The target is thioredoxin from Actinomycetota.

Target sequence: MGLRSIDSPRRRPAPTTAHLTDSAGVTHVLTLEPRTLIVAVKSNCDGCRPFVEDLSIEFSDWRLIVVTRDPKPPEAGHRTVWFAPELMDDLEVVSAPFFVALDGSPLNVVTEGVVFAPEQVAREISEF

Starting minibinder sequence: QRYRVENPTLEEFFEMIREGKEFFKDPEKFRRVVESKINNDDSFKGFSEEERRRIREVLDELLA

This is the structural model for those sequences.
């Protein structure tokens, strides 16, 4: 029983903007668009490593944004990880790796969850 | 529909492990990912030492 029943509240609204802070401390304001995939990562998280370290990972036509509450120095060859604690609060994300798939008009969370591997994210969002 | 599971019961976590294992070719890598989650993820740190032992037993059997 890895995922909860659909009888729970499920089409929760999404924020329409995000404040993403880069490694230089510069905050960018982004309008969140349909088919956006937010993946939350953190330190001491072995399941998070592919999302940061494997630049070949793609999710079809979903725009991937990797976020964290744990600001870290950038590393060459790694994916950009945005410091975005407010976005994570708005999305109620407290675990990692955790994905949130945003879609629809108005923008909403269409699916989300805890995963062990990126392939689980790909499988879940393939139904949308 | 599917939603994430946070603060799972032990039985729910066993189901997550069984499902997640299929995405790993290297059993030791899967073990490290599961260990990292129960030790370091706030949503999954609530298992007792006895429950952690049972999780490791399930991993040993599943990955044998």
């Amino acid at each position: 029983m890895g995922l909860r029943s659909i009888d729970s509240p499920r089409r929760r609204p999404a924020p329409t903007t995000a404040h993403l802070t880069d490694s230089a401390g510069v905050t960018h304001v982004l309008t969140l668009e349909p088919r956006t995939l937010i993946v939350a990562v953190k330190s001491n998280c072995d399941g998070c490593r592919p999302f940061v370290e494997d630049l070949s990972i793609e999710f079809s036509d979903w725009r991937l944004i990797v976020v964290t509450r744990d600001p870290k120095p950038p590393e060459a060859g790694h994916r950009t990880v945005w410091f975005a604690p407010e976005l994570m609060d708005d999305l109620e994300v407290v675990s990692a790796p955790f994905f949130v798939a945003l879609d629809g008009s108005p923008l909403n969370v269409v699916t989300e969850g805890v995963v062990f591997a990126p392939e689980q994210v790909a499988r879940e969002i393939s139904e949308f | 529909q599917r939603y994430r599971v946070e603060n799972p019961t032990l039985e729910e976590f066993f189901e997550m492990i069984r499902e997640g294992k299929e995405f790993f070719k290297d059993p030791e890598k899967f073990r490290r990912v599961v260990e990292s989650k129960i030790n370091n993820d706030d949503s999954f740190k609530g298992f007792s030492e006895e429950e952690r032992r049972r999780i490791r037993e399930v991993l040993d059997e599943l990955l044998a």

All structures and changes in binding described here are computed predictions, with nothing measured in the lab.

Relative to the starting design, our first reference, R4A+V33N greatly weakens the predicted association. In the reference, binder R4 lies in a loop against target F98 and E112, while V33 on helix 2 covers target D46, G47 and F116. The variant cannot be placed reliably on the target. Alanine removes most of a long side chain and asparagine puts a polar amide beside an aromatic ring, so either could be responsible, and neither is kept.

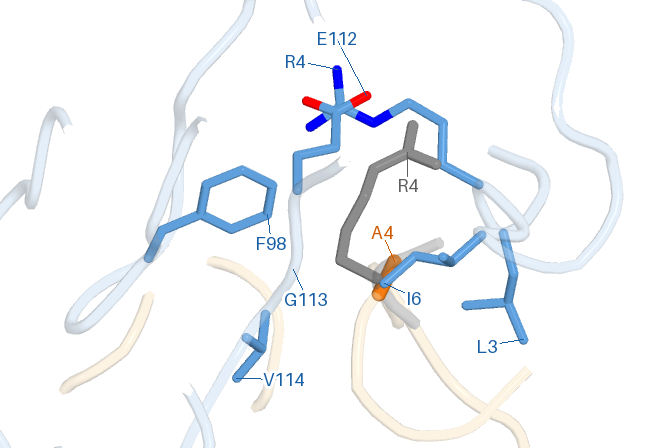
R4A near target F98, E112 and V114, with the old side chain in gray, the new one in orange and target residues in blue. The close-ups each come from a single predicted structure, whose polar contacts are dashed; only those that persist from model to model count as bonds in the text.

For F23M+F24L, the computed verdict is strongly detrimental. At binder position 23, on helix 1, methionine still rests against target E119, Q120 and R123, as phenylalanine does. In the adjoining loop, however, leucine only grazes target F116 and A117, where F24 sits snugly. A new hydrogen bond from binder R4 to the backbone of target L91 does not compensate. The broad aromatic faces probably fill this patch better, and both stay.

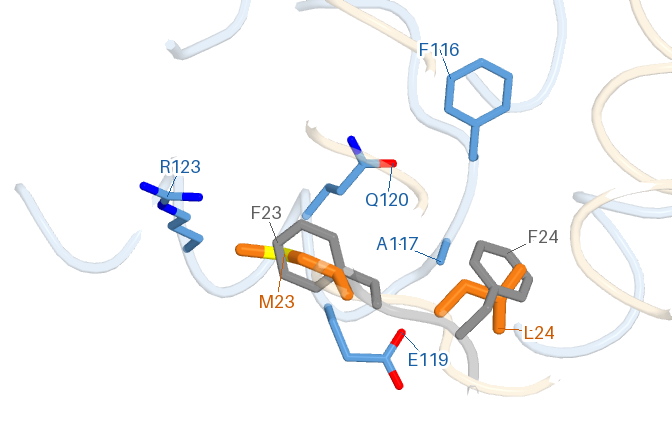
F23M+F24L beside target F116, A117, E119, Q120 and R123.

With V5G, binding is predicted to improve. Binder V5 only brushes target L3, R4 and V114, and glycine retains just the light touch on V114. The interesting change is next door, where binder R4 gains a backbone-to-backbone hydrogen bond with target V114, although binder F13 loses its packing on target F116. Glycine allows backbone angles that a branched residue disfavors, which may let the loop settle against the target's strand. This design becomes the reference.

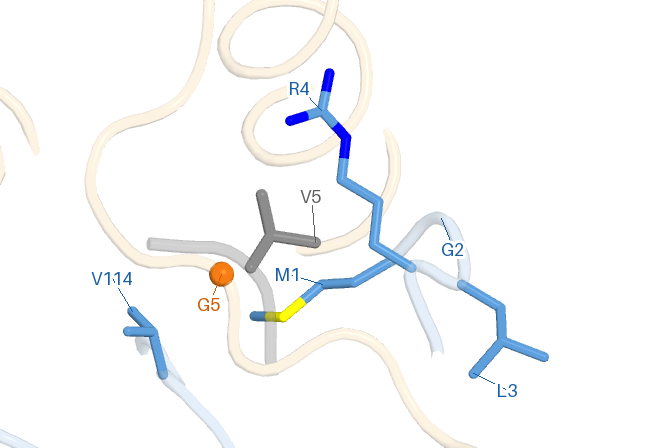
V5G with target L3, R4 and V114.

Compared with this new reference, N40Y+S43D sharply weakens the modelled association. Binder N40, on helix 2, hydrogen-bonds through its backbone to target K42, and both lies against target N44 and bonds to its backbone. Binder S43 hydrogen-bonds to target S95. No dependable pose emerges for the variant. A bulky ring or an added charge could each upset this small polar network, and the pair is dropped.

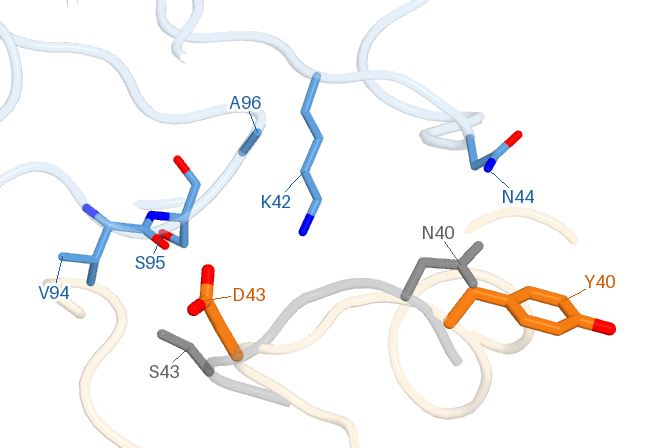
N40Y+S43D among target K42, N44, S95 and A96.

The Y3M+R4L design is computed to be detrimental. Binder R4, despite the nearby positive charge of target R12, forms a salt bridge with target E112, packs against it and F98, and hydrogen-bonds to the backbones of E92 and V114. Leucine manages only glancing contacts, while binder position 3 touches the target lightly before and after. The binder shifts, and its F13 returns to target F116. Losing arginine's polar interactions is a plausible cause, though it is not isolated here. The reference stands.

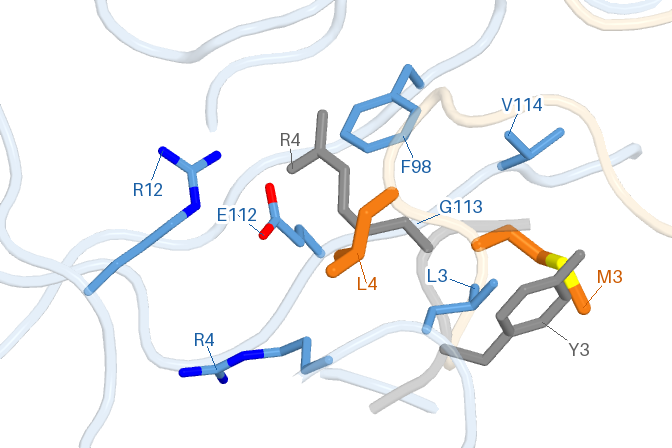
Y3M+R4L near target R12, F98, E112 and V114.

With R4Q+E6L, binding would probably be badly compromised. Glutamine at binder position 4 gives up the salt bridge and hydrogen bonds, merely skimming target L3, G113 and V114. Leucine at position 6 settles onto target F98, which glutamate only brushes, and binder F13 again meets target F116. The added packing seems unable to pay for what arginine supplies, and the design is set aside.

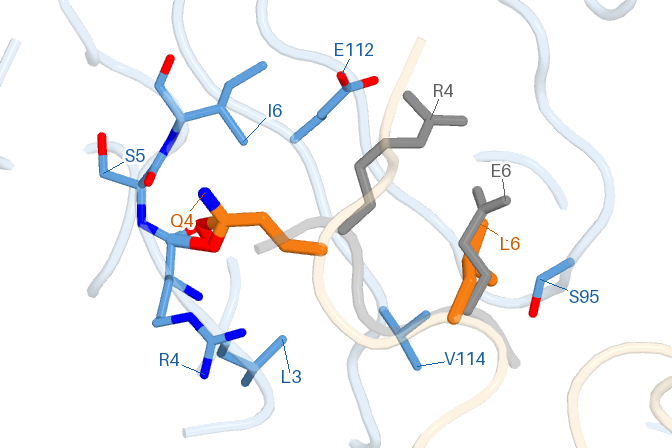
R4Q+E6L with target L3, S95, E112 and V114.

D41L on its own greatly weakens the predicted association. Binder D41, in the loop after helix 2, sits against target S95 and hydrogen-bonds both to it and to the backbone of A96. With leucine there is no trustworthy placement of the binder. Its side chain has a similar branched shape but cannot accept hydrogen bonds, which suggests that this site depends on polar recognition. Aspartate stays.

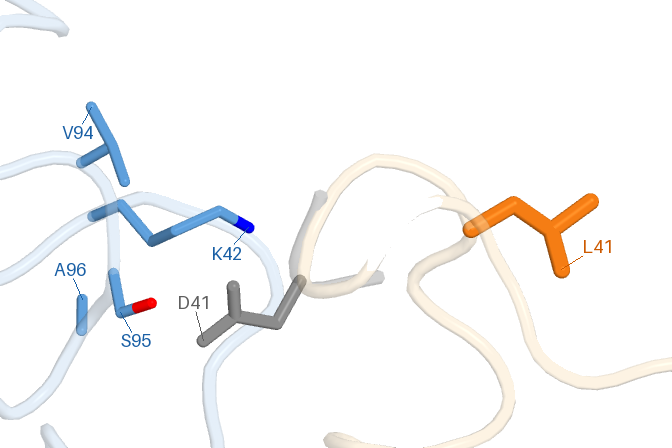
D41L laid onto the earlier design's pose, beside target K42, V94, S95 and A96.

For S43G+R52K, the computed verdict is essentially inconsequential. Glycine loses the hydrogen bond from binder S43 to target S95 and only grazes V94 and S95. Binder position 52, on helix 3, has no lasting contact with the target as either residue. Meanwhile binder E6 picks up a hydrogen bond to target S95 and binder F13 rests on target F116, perhaps offsetting the loss. With no clear gain, the reference is unchanged.

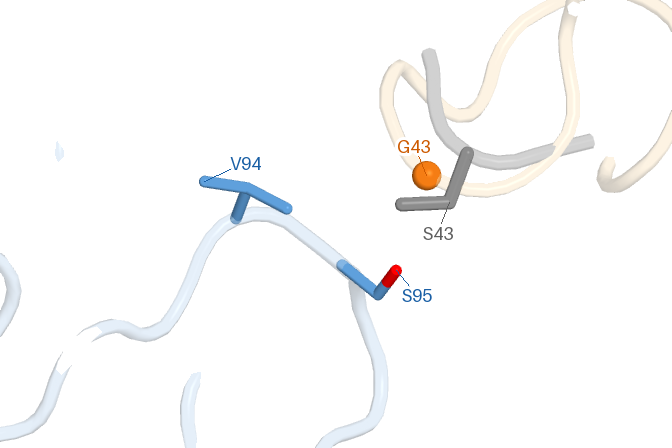
S43G next to target V94 and S95.

Making E19R+S36M is expected to compromise binding severely. Binder E19, on helix 1, has no steady partner in this reference, whereas S36 on helix 2 tucks against target D46 and hydrogen-bonds to the backbones of N44 and D46. The variant finds no reliable pose and is discarded. Replacing a small hydroxyl with a long nonpolar chain is the readier explanation, but the charge reversal may also contribute.

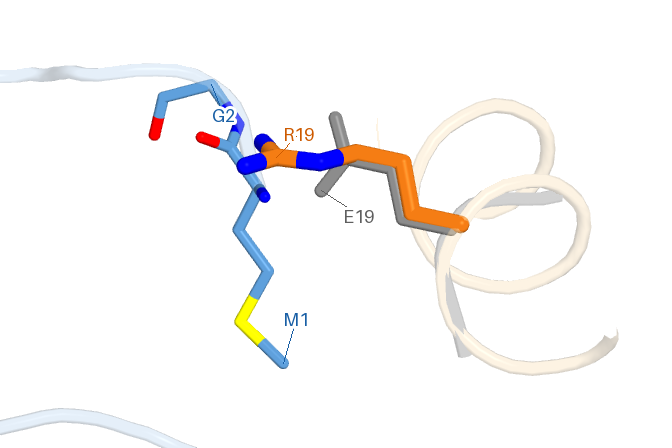
E19R laid onto the earlier design's pose, with target M1 and G2.

Relative to the reference, G5V+S43G weakens the modelled association. The restored valine touches target V114 as lightly as glycine does, but binder R4 loses its backbone hydrogen bond to that residue. The bond from binder S43 to target S95 also goes, while binder E6 gains packing on target V94. Since S43G is tolerated alongside R52K, suspicion falls on valine, consistent with glycine helping the neighboring backbone to pair. G5 and S43 are retained.

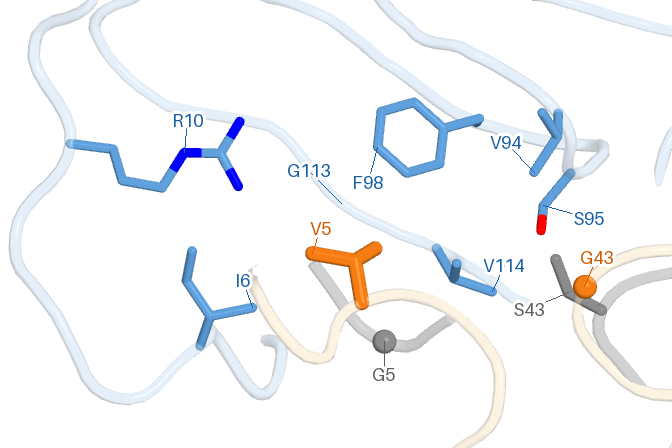
G5V+S43G with target V94, S95, F98 and V114.

Y3D comes out as strongly detrimental in the prediction. Binder Y3 makes only slight contact with target E112 and G113, yet the aspartate variant has no well-defined position on the target. Those contacts alone do not explain so large an effect. Repulsion from target E112 is one possibility, and loss of a ring that supports the binder's loop is another. Tyrosine stays.

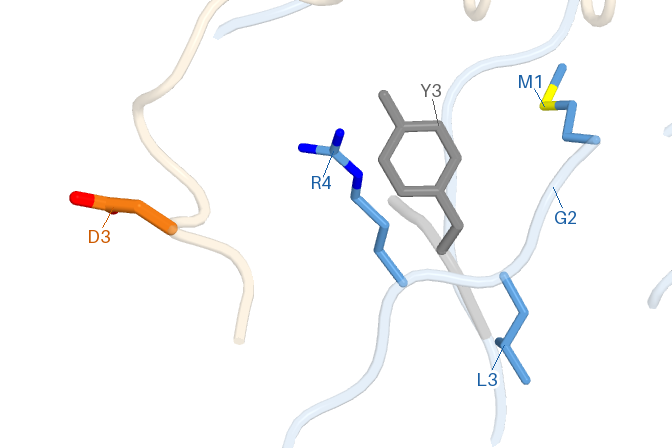
Y3D laid onto the earlier design's pose, near target M1, G2, L3 and R4.

With F23K, binding would probably suffer heavily. The ring of binder F23 lies across target E119, Q120 and R123, and with lysine the complex is no longer predicted with confidence. These target residues have polar tips, but their carbon stems offer a surface for a flat ring. Lysine likely covers it poorly and brings a positive charge near target R123, so F23 remains.

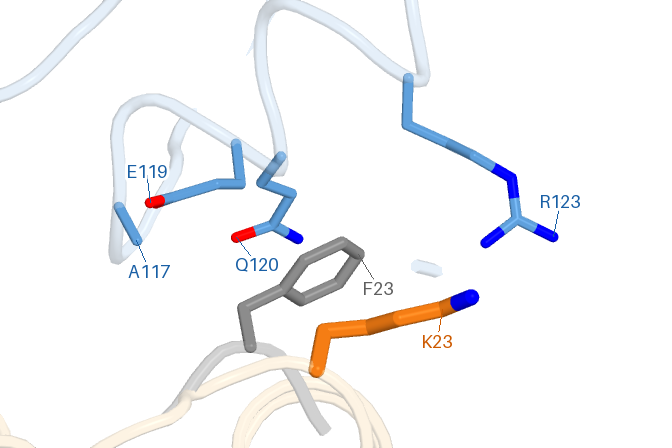
F23K laid onto the earlier design's pose, against target A117, E119, Q120 and R123.

Against the reference, Y3W+V34W greatly weakens the computed association. Binder Y3 skims target E112 and G113, and V34 on helix 2 presses against target F116. The variant yields no convincing pose from which to read new contacts. Tryptophan may be too large for the valine's place beside F116, or may disturb the loop at position 3. Neither substitution is carried forward.

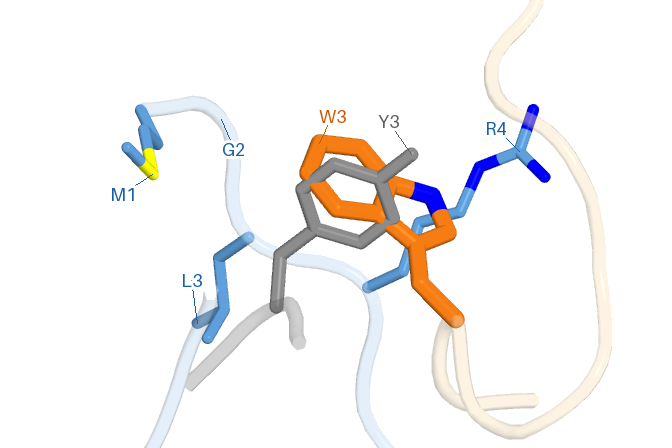
Y3W laid onto the earlier design's pose, with target M1, G2, L3 and R4.

The predicted verdict on Y3Q+F30V is strongly detrimental. Two binder rings disappear together: Y3, lightly touching target E112 and G113, and F30 on helix 2, which leans on target F116. The binder's placement becomes uncertain. Valine could leave a gap around F116, but position 3 is sensitive in its own right, so the effects cannot be separated. The reference holds.

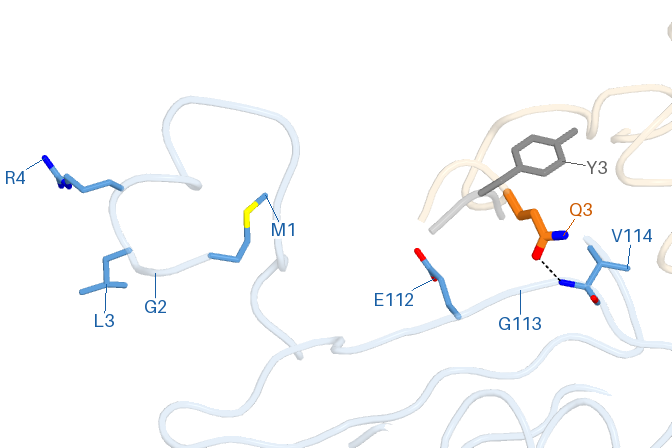
Y3Q near target L3, R4, E112, G113 and V114.

With E6L+L63G, binding is expected to improve. Binder E6 only brushes its surroundings, including target E92, whereas leucine nestles against target V94, F98 and V114. Binder position 63 has no persistent target contact before or after. Elsewhere, binder E19 regains the packing and salt bridge with target R123 seen in the starting design. Matching a hydrophobic patch with leucine is the likely benefit, although L63G is not tested separately, and this points to R4Q as the liability in R4Q+E6L. Both substitutions enter the reference.

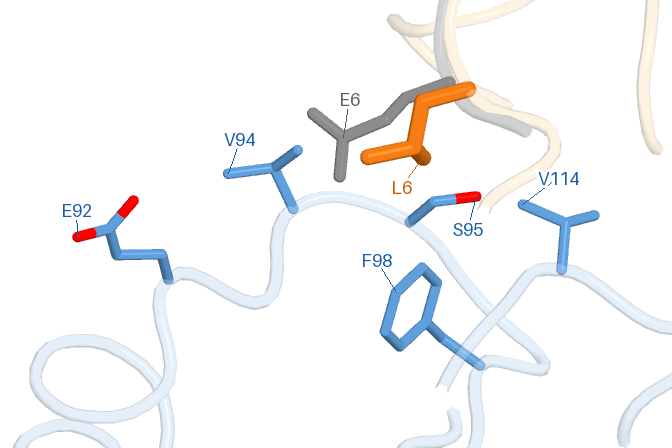
E6L among target E92, V94, S95, F98 and V114.

Relative to that reference, R4V weakens the predicted association. Binder R4 lies close to the like charge of the target's own R4, but it packs and forms a salt bridge with target E112 and pairs its backbone with V114. Valine keeps only a faint contact with V114. Binder L6 also loses its packing on target F98 and V114, as does binder E19 on target R123. Arginine therefore seems to help seat the binder beyond its own site, and it is kept.

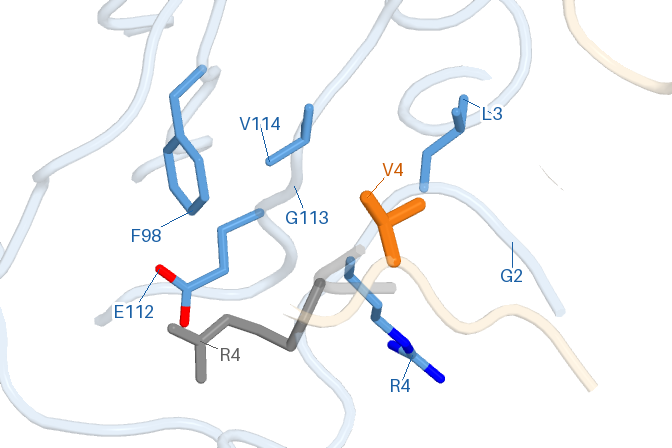
Binder R4V with target R4, F98, E112, G113 and V114.

The best design overall is V5G+E6L+L63G, which has a confidently modelled interface and is predicted to bind better than the start.

Final sequence: QRYRGLNPTLEEFFEMIREGKEFFKDPEKFRRVVESKINNDDSFKGFSEEERRRIREVLDELGA

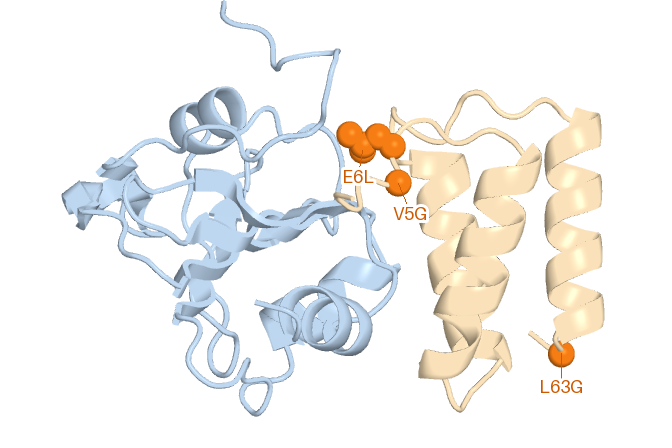
The whole final complex, with the target in pale blue, the binder in pale orange and the side chains that differ from the start as orange spheres.

The predictions favor a binder that surrounds target F116 with close nonpolar packing, supplied here by binder M16, F24, F30, V33, V34 and K37. Beside this cluster they favor an aromatic ring at binder position 23, lying across target E119, Q120 and R123, while binder E19 and E22 form salt bridges with R123. Designs that shrink, enlarge or add polarity to the cluster fare poorly, though each also carries a second substitution.

Along target E112 to V114, the preferred binder loop has tyrosine at 3, arginine at 4, glycine at 5 and probably leucine at 6. In the final model, the tyrosine rests on target G113 and bonds to the backbone of V114, the arginine engages E112, and the leucine covers V94, F98 and V114. The glycine appears to help by allowing backbone pairing next door.

At the polar edge, the predictions favor short hydrogen-bonding side chains: binder S36 and N40 against target K42, N44 and D46, and, on the most direct evidence, binder D41 against target S95 and A96. Binder positions 43, 52 and 63 look more tolerant, at least of S43G, R52K and L63G. The clearest things to avoid are aspartate at binder position 3, loss of arginine at 4, valine at 5, lysine at 23 and a hydrophobic replacement for D41.